# Side-chain changes in a minibinder against an HTH asnC-type domain-containing protein

The target was an HTH asnC-type domain-containing protein from Nanoarchaeota.

Target sequence (possibly a single domain): MVRKPEIDNIDERILNLLRDNSRSSYTEIGKMLNLSEGAIRKRVRKMIEEGVIKKFTVVIDYKKVGKVESLTGINVSPEGLLKVIEEIKKIDKIDKIYITSGDHTLIVDIVANSFEELDEIHKKIESIDGVINVYPAPILEIIR

Starting binder sequence: MKKYYELVELLKKLTKEFEKRGDPRAAQILFNDTTILNYYIEIVEINAESDDLEESLEDAEDFAEVARADIKRILEAAAKQ

Predicted structure:
Amino acid sequence: MVRKPEIDNIDERILNLLRDNSRSSYTEIGKMLNLSEGAIRKRVRKMIEEGVIKKFTVVIDYKKVGKVESLTGINVSPEGLLKVIEEIKKIDKIDKIYITSGDHTLIVDIVANSFEELDEIHKKIESIDGVINVYPAPILEIIR
Amino acid sequence: MKKYYELVELLKKLTKEFEKRGDPRAAQILFNDTTILNYYIEIVEINAESDDLEESLEDAEDFAEVARADIKRILEAAAKQ
């Protein structure tokens, strides 16, 4: 994606500060940037509205809460991607769907209660018309 | 839209060429690019009468740039062999 950004240098600095610690208060960010809390809040709200910020979330090490997570690659036939995406959206355990270049058409983040359930989800994806191959990639460890 | 259909055909042609050369990695990248470009073309066609048309065209062009860069990189690597 090589569009000219709709954000300015202040917005970039806000994003960097939130990326480093998303629990930073807008007052603290404003102090760091010499802007009011209201100015920071307005910029963050605009970035959410425009889809620059997709969501605020946490990174969870799912193994430590008794679950499994996989960043599964999916390769799709030349004419099948729209239909495959619509079918994948129906699967509750898929948290994120990315269209990617490179070796895979899609990478999906699957959070399952067990490796057995993960296998069932992979088989369900494999059965979708237009899916050529599924490439499981269970996350073994989050290093950073 | 004509430029995107032409790029799809080029991607298909190059996919087959790199399969014949025995370069399955390059062929897979070009094949995947074909699939993705077809997807963005379809979205543009779905949105032809929609307020979302311009965004859909921007998305297609963004990806077309990625696909063209992939073609360039793959052809340059092949020329060095």

All structures and binding effects described here came from computation, not measurement.

## 1. Candidate Y39→I/I43→M

Both changes lay in binder helix 2, where Y39 rested against target L81, L82, I85 and I99, and I43 grazed target L82. Computed binding fell sharply relative to the starting design, which was kept. No reliable binding pose emerged. Isoleucine was probably too short to cover the hydrophobic patch as the tyrosine ring had, although the methionine may have contributed.

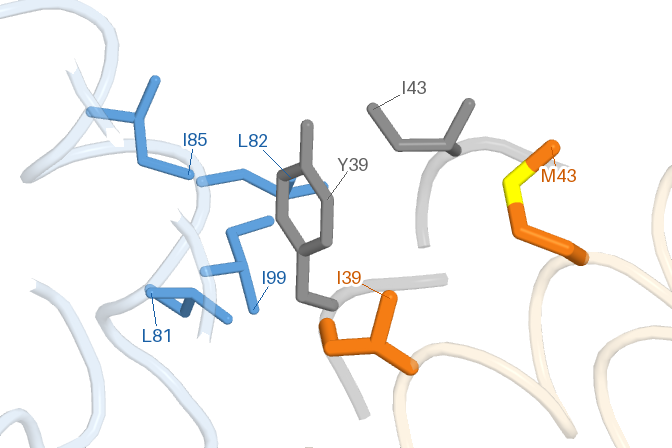
Y39→I/I43→M with target L81, L82, I85 and I99, showing old side chains in gray, new ones in orange and target residues in blue. Each close-up shows one of several predicted models, with close polar atoms joined by dashes; only those that persist from model to model count as bonds in the text.

## 2. Candidate R25→N/E42→H

In binder helix 2, R25 formed a salt bridge with target D103, and E42 lay against target L82. The modelled interaction got weaker, so the starting design stayed. N25 had no stable partner, H42 only brushed target L82, and binder T35 lost its packing against target L81. The missing charge pair, the looser packing or both could have been responsible.

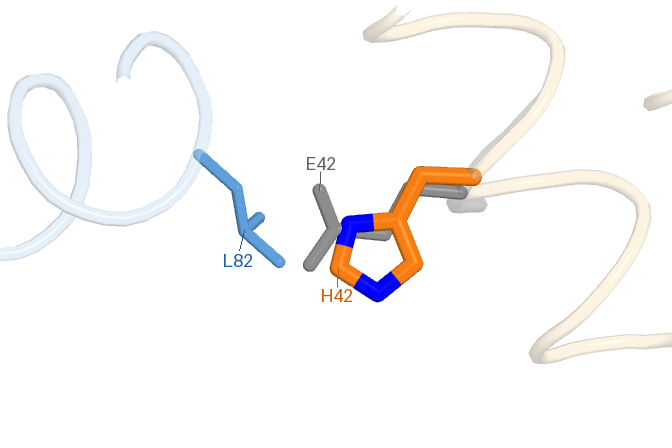
E42→H beside target L82.

## 3. Candidate Q28→A/Y39→E

Binder Q28, in helix 2, made only glancing contact with target N75, G102 and D103, whereas Y39 covered the hydrophobic patch around target L81. Computed binding went far below that of the starting design, and the pair was dropped. The binder could not be placed with confidence. A carboxylate is costly to bury among leucines and isoleucines, making E39 the likelier cause.

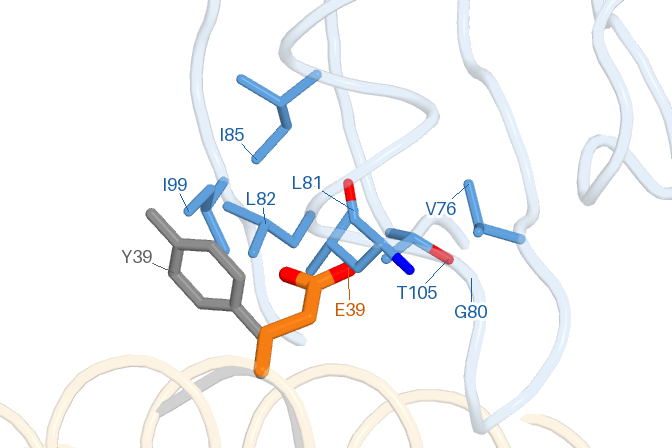
Y39→E laid onto the earlier design's pose, with target V76, G80, L81, L82, I85, I99 and T105.

## 4. Candidate T35→Y/N38→F

T35, in binder helix 2, hydrogen-bonded to the backbone of target V76 and nestled among target V76, S77, P78, L81 and T105. Binder N38 hydrogen-bonded to target E79 and the backbone of P78. With the two aromatic replacements, the modelled interaction became much weaker, and neither was kept. No dependable pose was found. Tyrosine plausibly overfilled the threonine's niche, while the phenylalanine side chain could not replace the asparagine's hydrogen bonds.

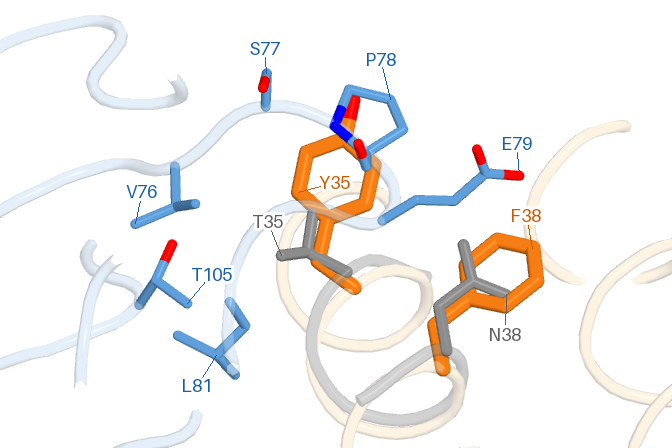
T35→Y/N38→F with target V76, S77, P78, E79, L81 and T105.

## 5. Candidate T35→Y/E42→I

The closely surrounded binder T35 again became tyrosine, this time alongside a change at E42, which leaned on target L82. Computed binding dropped steeply, leaving the starting design in place. The pose was again uncertain. Two similar results with different accompanying changes suggested that position 35 lacked room for a ring, although T35→Y was never tested alone.

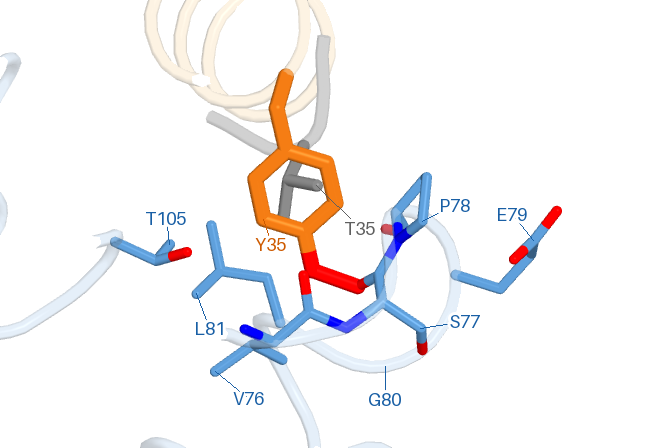
T35→Y among target V76, S77, P78, E79, G80, L81 and T105.

## 6. Candidate Y5→F/E58→M

Y5, in binder helix 1, had no persistent target contact, and E58, in helix 3, formed a salt bridge with target R3. The modelled interaction got stronger, and this candidate became the best design so far.

F5 still had no steady partner, M58 packed against target R3, and binder N38 lost its hydrogen bond to target E79. With binder D59 and D62 already pairing with that arginine, nonpolar contact may have been worth more than a third negative charge. An indirect effect of F5 could not be excluded.

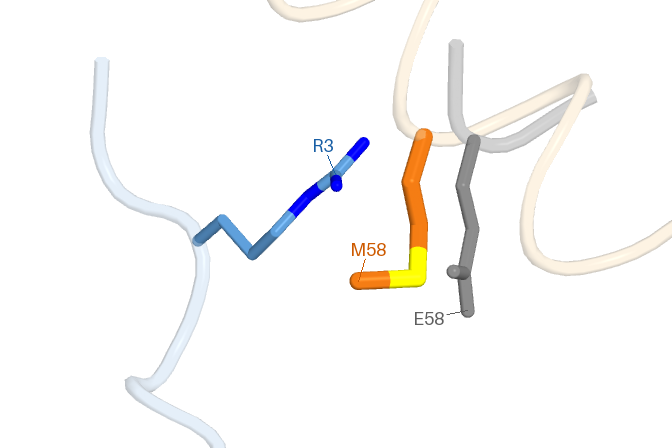
E58→M next to target R3.

## 7. Candidate T34→I/E49→K

Neither T34, in binder helix 2, nor E49, in a binder loop, touched the target consistently. Computed binding went up, and both changes were carried forward. I34 lightly touched target P78, K49 found no stable partner, and binder N38 regained its hydrogen bond to target E79. These small differences explained the gain only in part; isoleucine's greater helix propensity or the altered net charge may have helped.

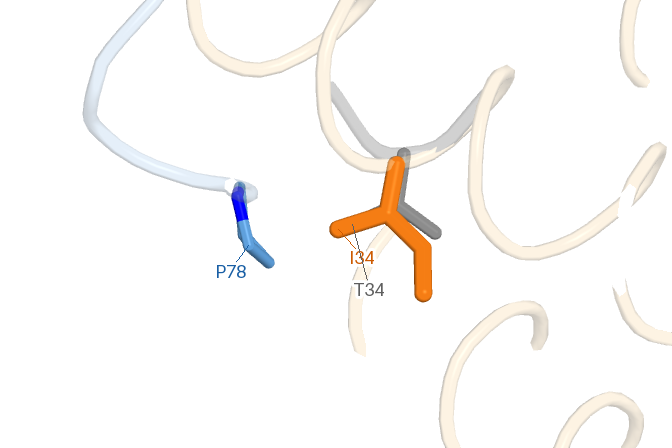
T34→I near target P78.

## 8. Candidate F31→H/N38→H

In binder helix 2, F31 sat against target P78 and I132, while N38 hydrogen-bonded to target E79 and the P78 backbone. The modelled interaction was weaker than in the best design so far, and the histidines were discarded.

H31 reached target P78 but not I132, and H38 touched target P78 and E79 without hydrogen bonds. Binder Q28 gained a bond to the target backbone, N32 rearranged its own, and the M58 backbone lost one to target R3. Reduced hydrophobic cover and lost hydrogen bonds probably outweighed the gains.

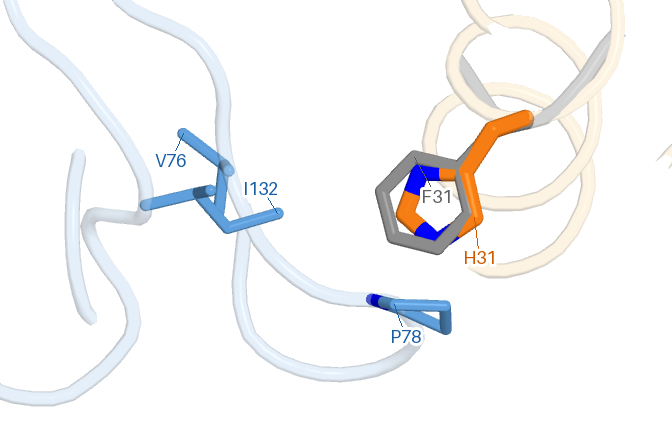
F31→H with target V76, P78 and I132.

## 9. Candidate N32→V/F63→L

Binder N32, in helix 2, hydrogen-bonded to target T105 and the backbone of G102 and D103, and rested on target H104. F63, in binder helix 3, had no steady target contact. Computed binding went down substantially, and the candidate was set aside.

V32 retained only the packing against target H104. Binder Q28 gained a bond to the target D103 backbone, while M58 lost its backbone bond to target R3. The likeliest explanation was that valine's side chain cannot hydrogen-bond, although L63 might also have disturbed the binder's fold.

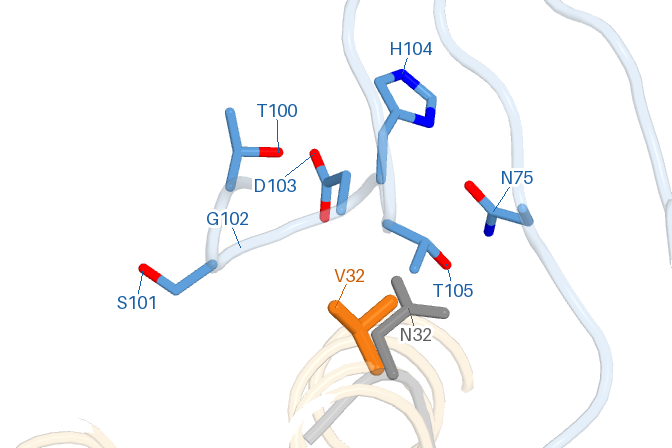
N32→V with target N75, T100, S101, G102, D103, H104 and T105.

## 10. Candidate T35→S/Y39→R

Binder T35 filled the niche between target V76, S77, P78, L81 and T105, and Y39 spanned the adjoining hydrophobic patch. A much weaker modelled interaction resulted, and neither change was retained.

S35 hydrogen-bonded to the backbone of target V76 and S77 but packed only against P78. R39 touched the same residues as tyrosine had, binder I36 reached target L81, and the M58 backbone bond to target R3 disappeared. Contact alone was apparently insufficient: arginine put a charge on a nonpolar surface, and serine lacked threonine's space-filling methyl group.

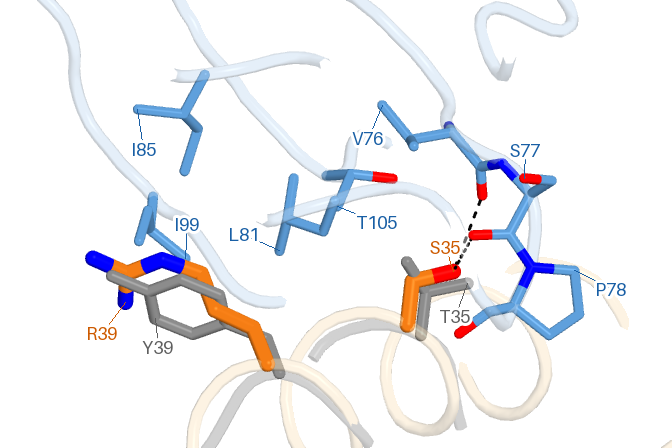
T35→S/Y39→R with target V76, S77, P78, L81, I85, I99 and T105.

## 11. Candidate I29→F/Y39→T

I29, in binder helix 2, lay against target G102, and Y39 against target L81, L82, I85 and I99. Computed binding fell far below that of the best design so far, which stood.

F29 contacted target G102 and D103, but T39 reached only target L81 and L82. Hydrogen bonds from binder N38 to target E79 and from the M58 backbone to target R3 were also lost. Uncovering part of the hydrophobic patch probably cost more than any benefit from F29.

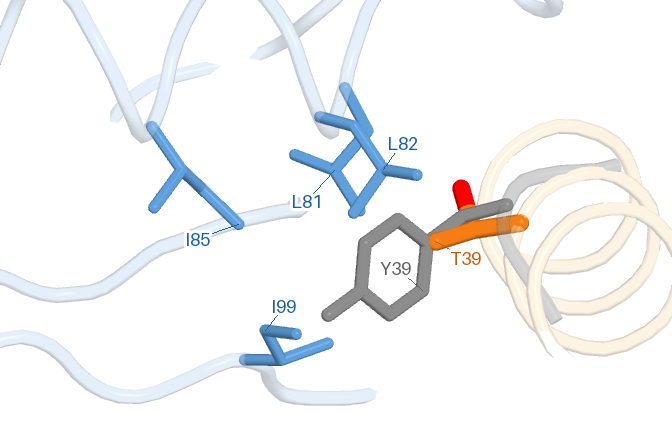
Y39→T facing target L81, L82, I85 and I99.

## 12. Candidate I29→Y/Y39→L

The same binder positions changed again, I29 over target G102 and Y39 over the hydrophobic patch. The modelled interaction weakened greatly, and the pair was rejected. Y29 stayed on target G102 and binder I34 settled against target P78, but L39 missed target I85 and I99. Hydrophobicity without tyrosine's reach seemed inadequate at position 39, though a bulky ring at 29 may have added its own penalty.

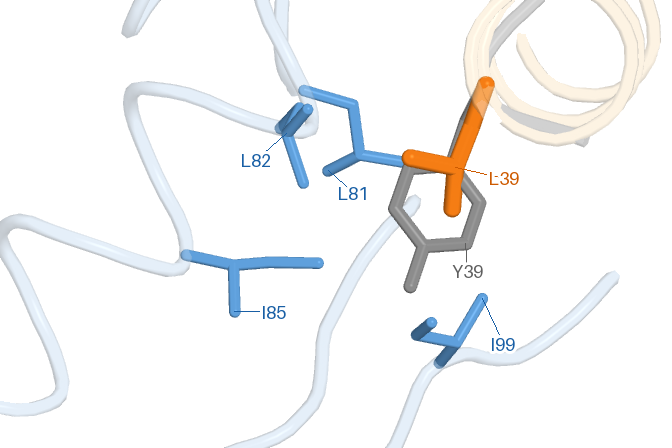
Y39→L facing target L81, L82, I85 and I99.

## 13. Candidate D62→E/D70→N

In binder helix 3, D62 formed a salt bridge with target R3, and D70 had no lasting target contact. Computed binding rose, making this candidate the best design so far.

E62 kept the salt bridge and also packed along target R3. N70 hydrogen-bonded to target S101, as did the unchanged binder D33. Binder M58 gained contact with target M1 while losing its backbone bond to R3. Glutamate's extra methylene and the new bonds to the serine were both plausible contributors, and their effects could not be separated.

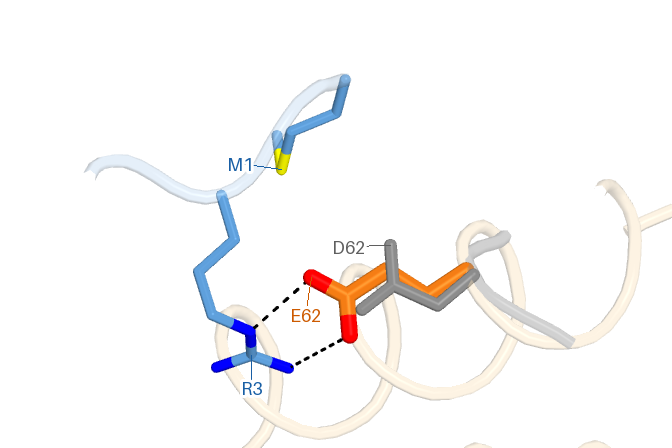
D62→E with target M1 and R3.

## 14. Candidate N32→R/Y40→F

Binder N32 hydrogen-bonded to target T105 and the G102 and D103 backbone, while Y40, also in helix 2, skimmed target I99. The modelled interaction got far weaker, and the changes were abandoned.

R32 bonded instead to the backbone of target S101 and G102 and leaned on S101; F40 made no steady contact. Binder I29, D33 and T35 lost their interactions with target G102, S101 and T105, respectively. This spread of losses suggested that the long arginine had disrupted the fit against the target loop.

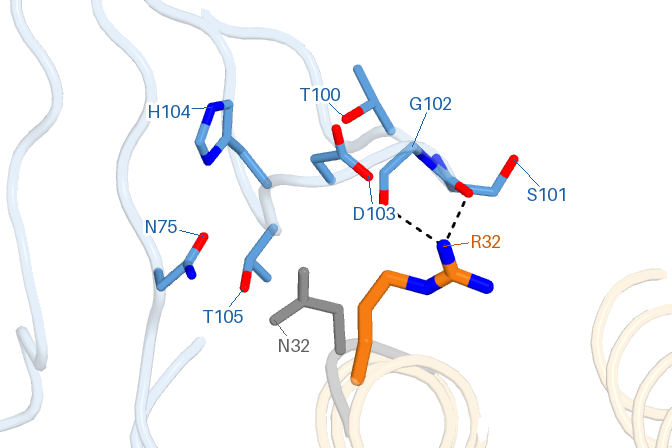
N32→R with target N75, T100, S101, G102, D103, H104 and T105.

## 15. Candidate I34→T/V66→N

Binder I34, which brushed target P78, reverted to threonine, and V66 in helix 3, which brushed target S101, became asparagine. Computed binding went down, so I34 and V66 remained. Both new residues kept the same marginal contacts, which left the result unexplained. Two more polar side chains may have supported the binder's helices less well.

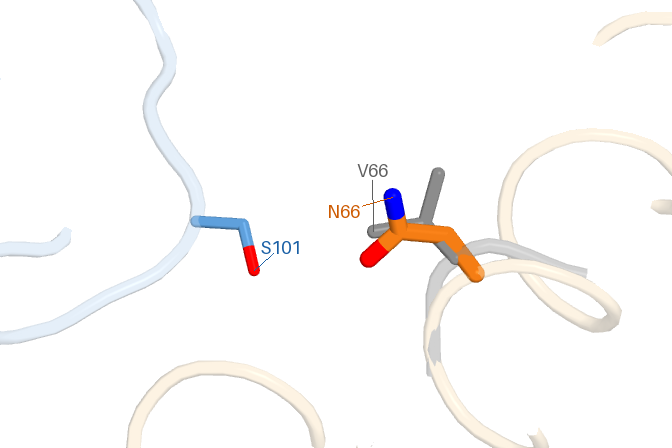
V66→N near target S101.

## 16. Candidate D33→I/F63→L

D33, in binder helix 2, hydrogen-bonded to target S101, which F63 in helix 3 now touched lightly. A large drop in computed binding followed, and the best design so far was unchanged. No trustworthy pose was obtained. Removing the serine's polar partner was one possible cause. However, F63→L had also accompanied the large loss in candidate 9, so the phenylalanine may have mattered too.

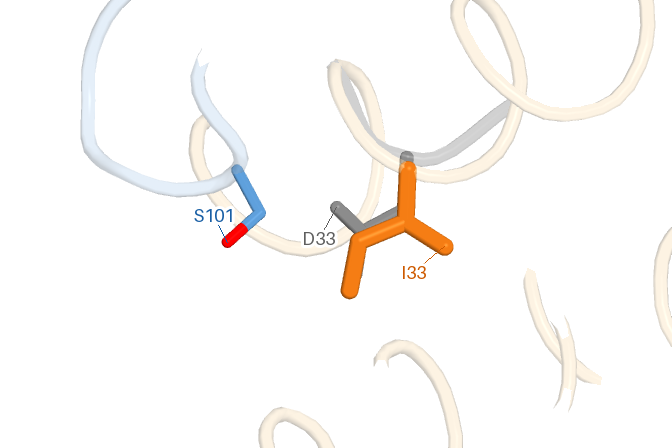
D33→I beside target S101.

## 17. Candidate I29→A/E61→I

Binder I29 rested on target G102, and E61, in helix 3, only just reached target M1. The modelled interaction became weaker, and neither change was adopted. A29 and I61 preserved those contacts, and binder F63 packed against target S101, so the contacts offered no clear explanation. Alanine may simply have buried less surface than isoleucine.

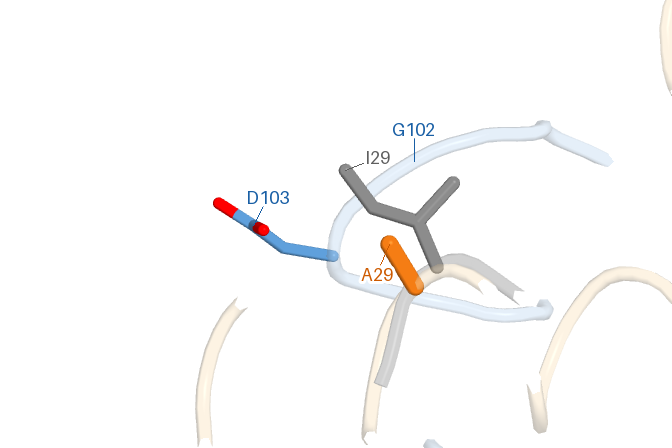
I29→A with target G102 and D103.

## 18. Candidate N38→E/Y40→T

In binder helix 2, N38 hydrogen-bonded to the backbone of target P78, and Y40 grazed target I99. Computed binding declined steeply, and the candidate was not kept.

E38 bonded to the backbone of target E79 but came close to that residue's negative charge, and T40 had no stable contact. Binder I34 packed against target P78, while D33 lost its bond to target S101. Charge repulsion was a likely factor. The same S101 bond had vanished in candidate 14, hinting that Y40 also had a supporting role.

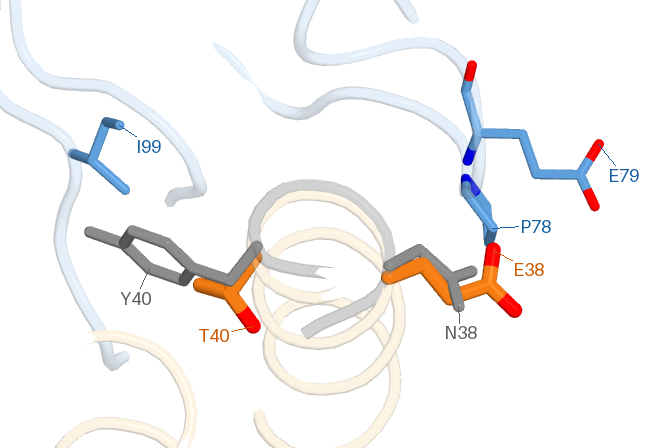
N38→E/Y40→T with target P78, E79 and I99.

## Final design

Candidate 13 was the best overall, carrying Y5→F/T34→I/E49→K/E58→M/D62→E/D70→N. Its modelled interaction was much stronger than that of the starting design, and its interface was predicted with confidence.

Final binder sequence: MKKYFELVELLKKLTKEFEKRGDPRAAQILFNDITILNYYIEIVEINAKSDDLEESLMDAEEFAEVARANIKRILEAAAKQ

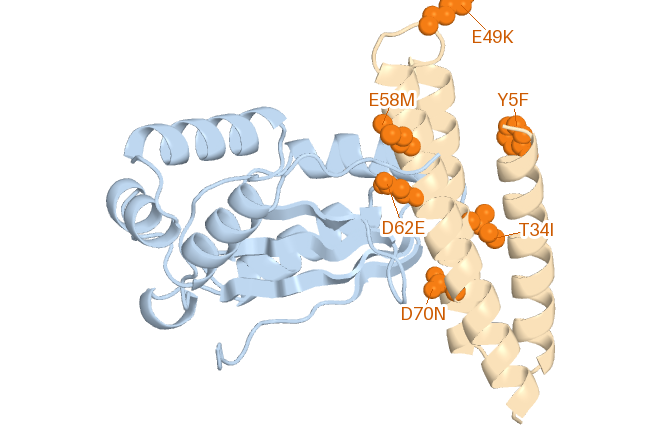
The final complex, with the target in pale blue, the binder in pale orange and side chains that differ from the start as orange spheres.

## What the predictions favored

Because changes came in pairs, preferences at single positions remained inferences. Binder helix 2 carried most of the modelled interface. The predictions favored a large, uncharged aromatic residue at 39, spanning target L81, L82, I85 and I99; a compact threonine at 35, filling its niche and bonding to the target V76 backbone; and a short amide at 32, bonding to target G102, D103 and T105.

Around that center, they favored hydrophobic binder residues at 29, 31 and 34, a neutral hydrogen-bond donor at 38, a positive charge at 25 opposite target D103, and polar partners for target S101 at 33 and 70. On helix 3, methionine at 58 with acidic residues at 59 and 62 offered target R3 both packing and charge pairing.

The predictions argued against shorter or charged residues at binder position 39, a ring or a smaller side chain at 35, nonpolar or long residues at 32, and a negative charge at 38 beside target E79. They also supported keeping binder Y40 and F63 despite their slight contacts, since every candidate replacing either had much lower computed binding.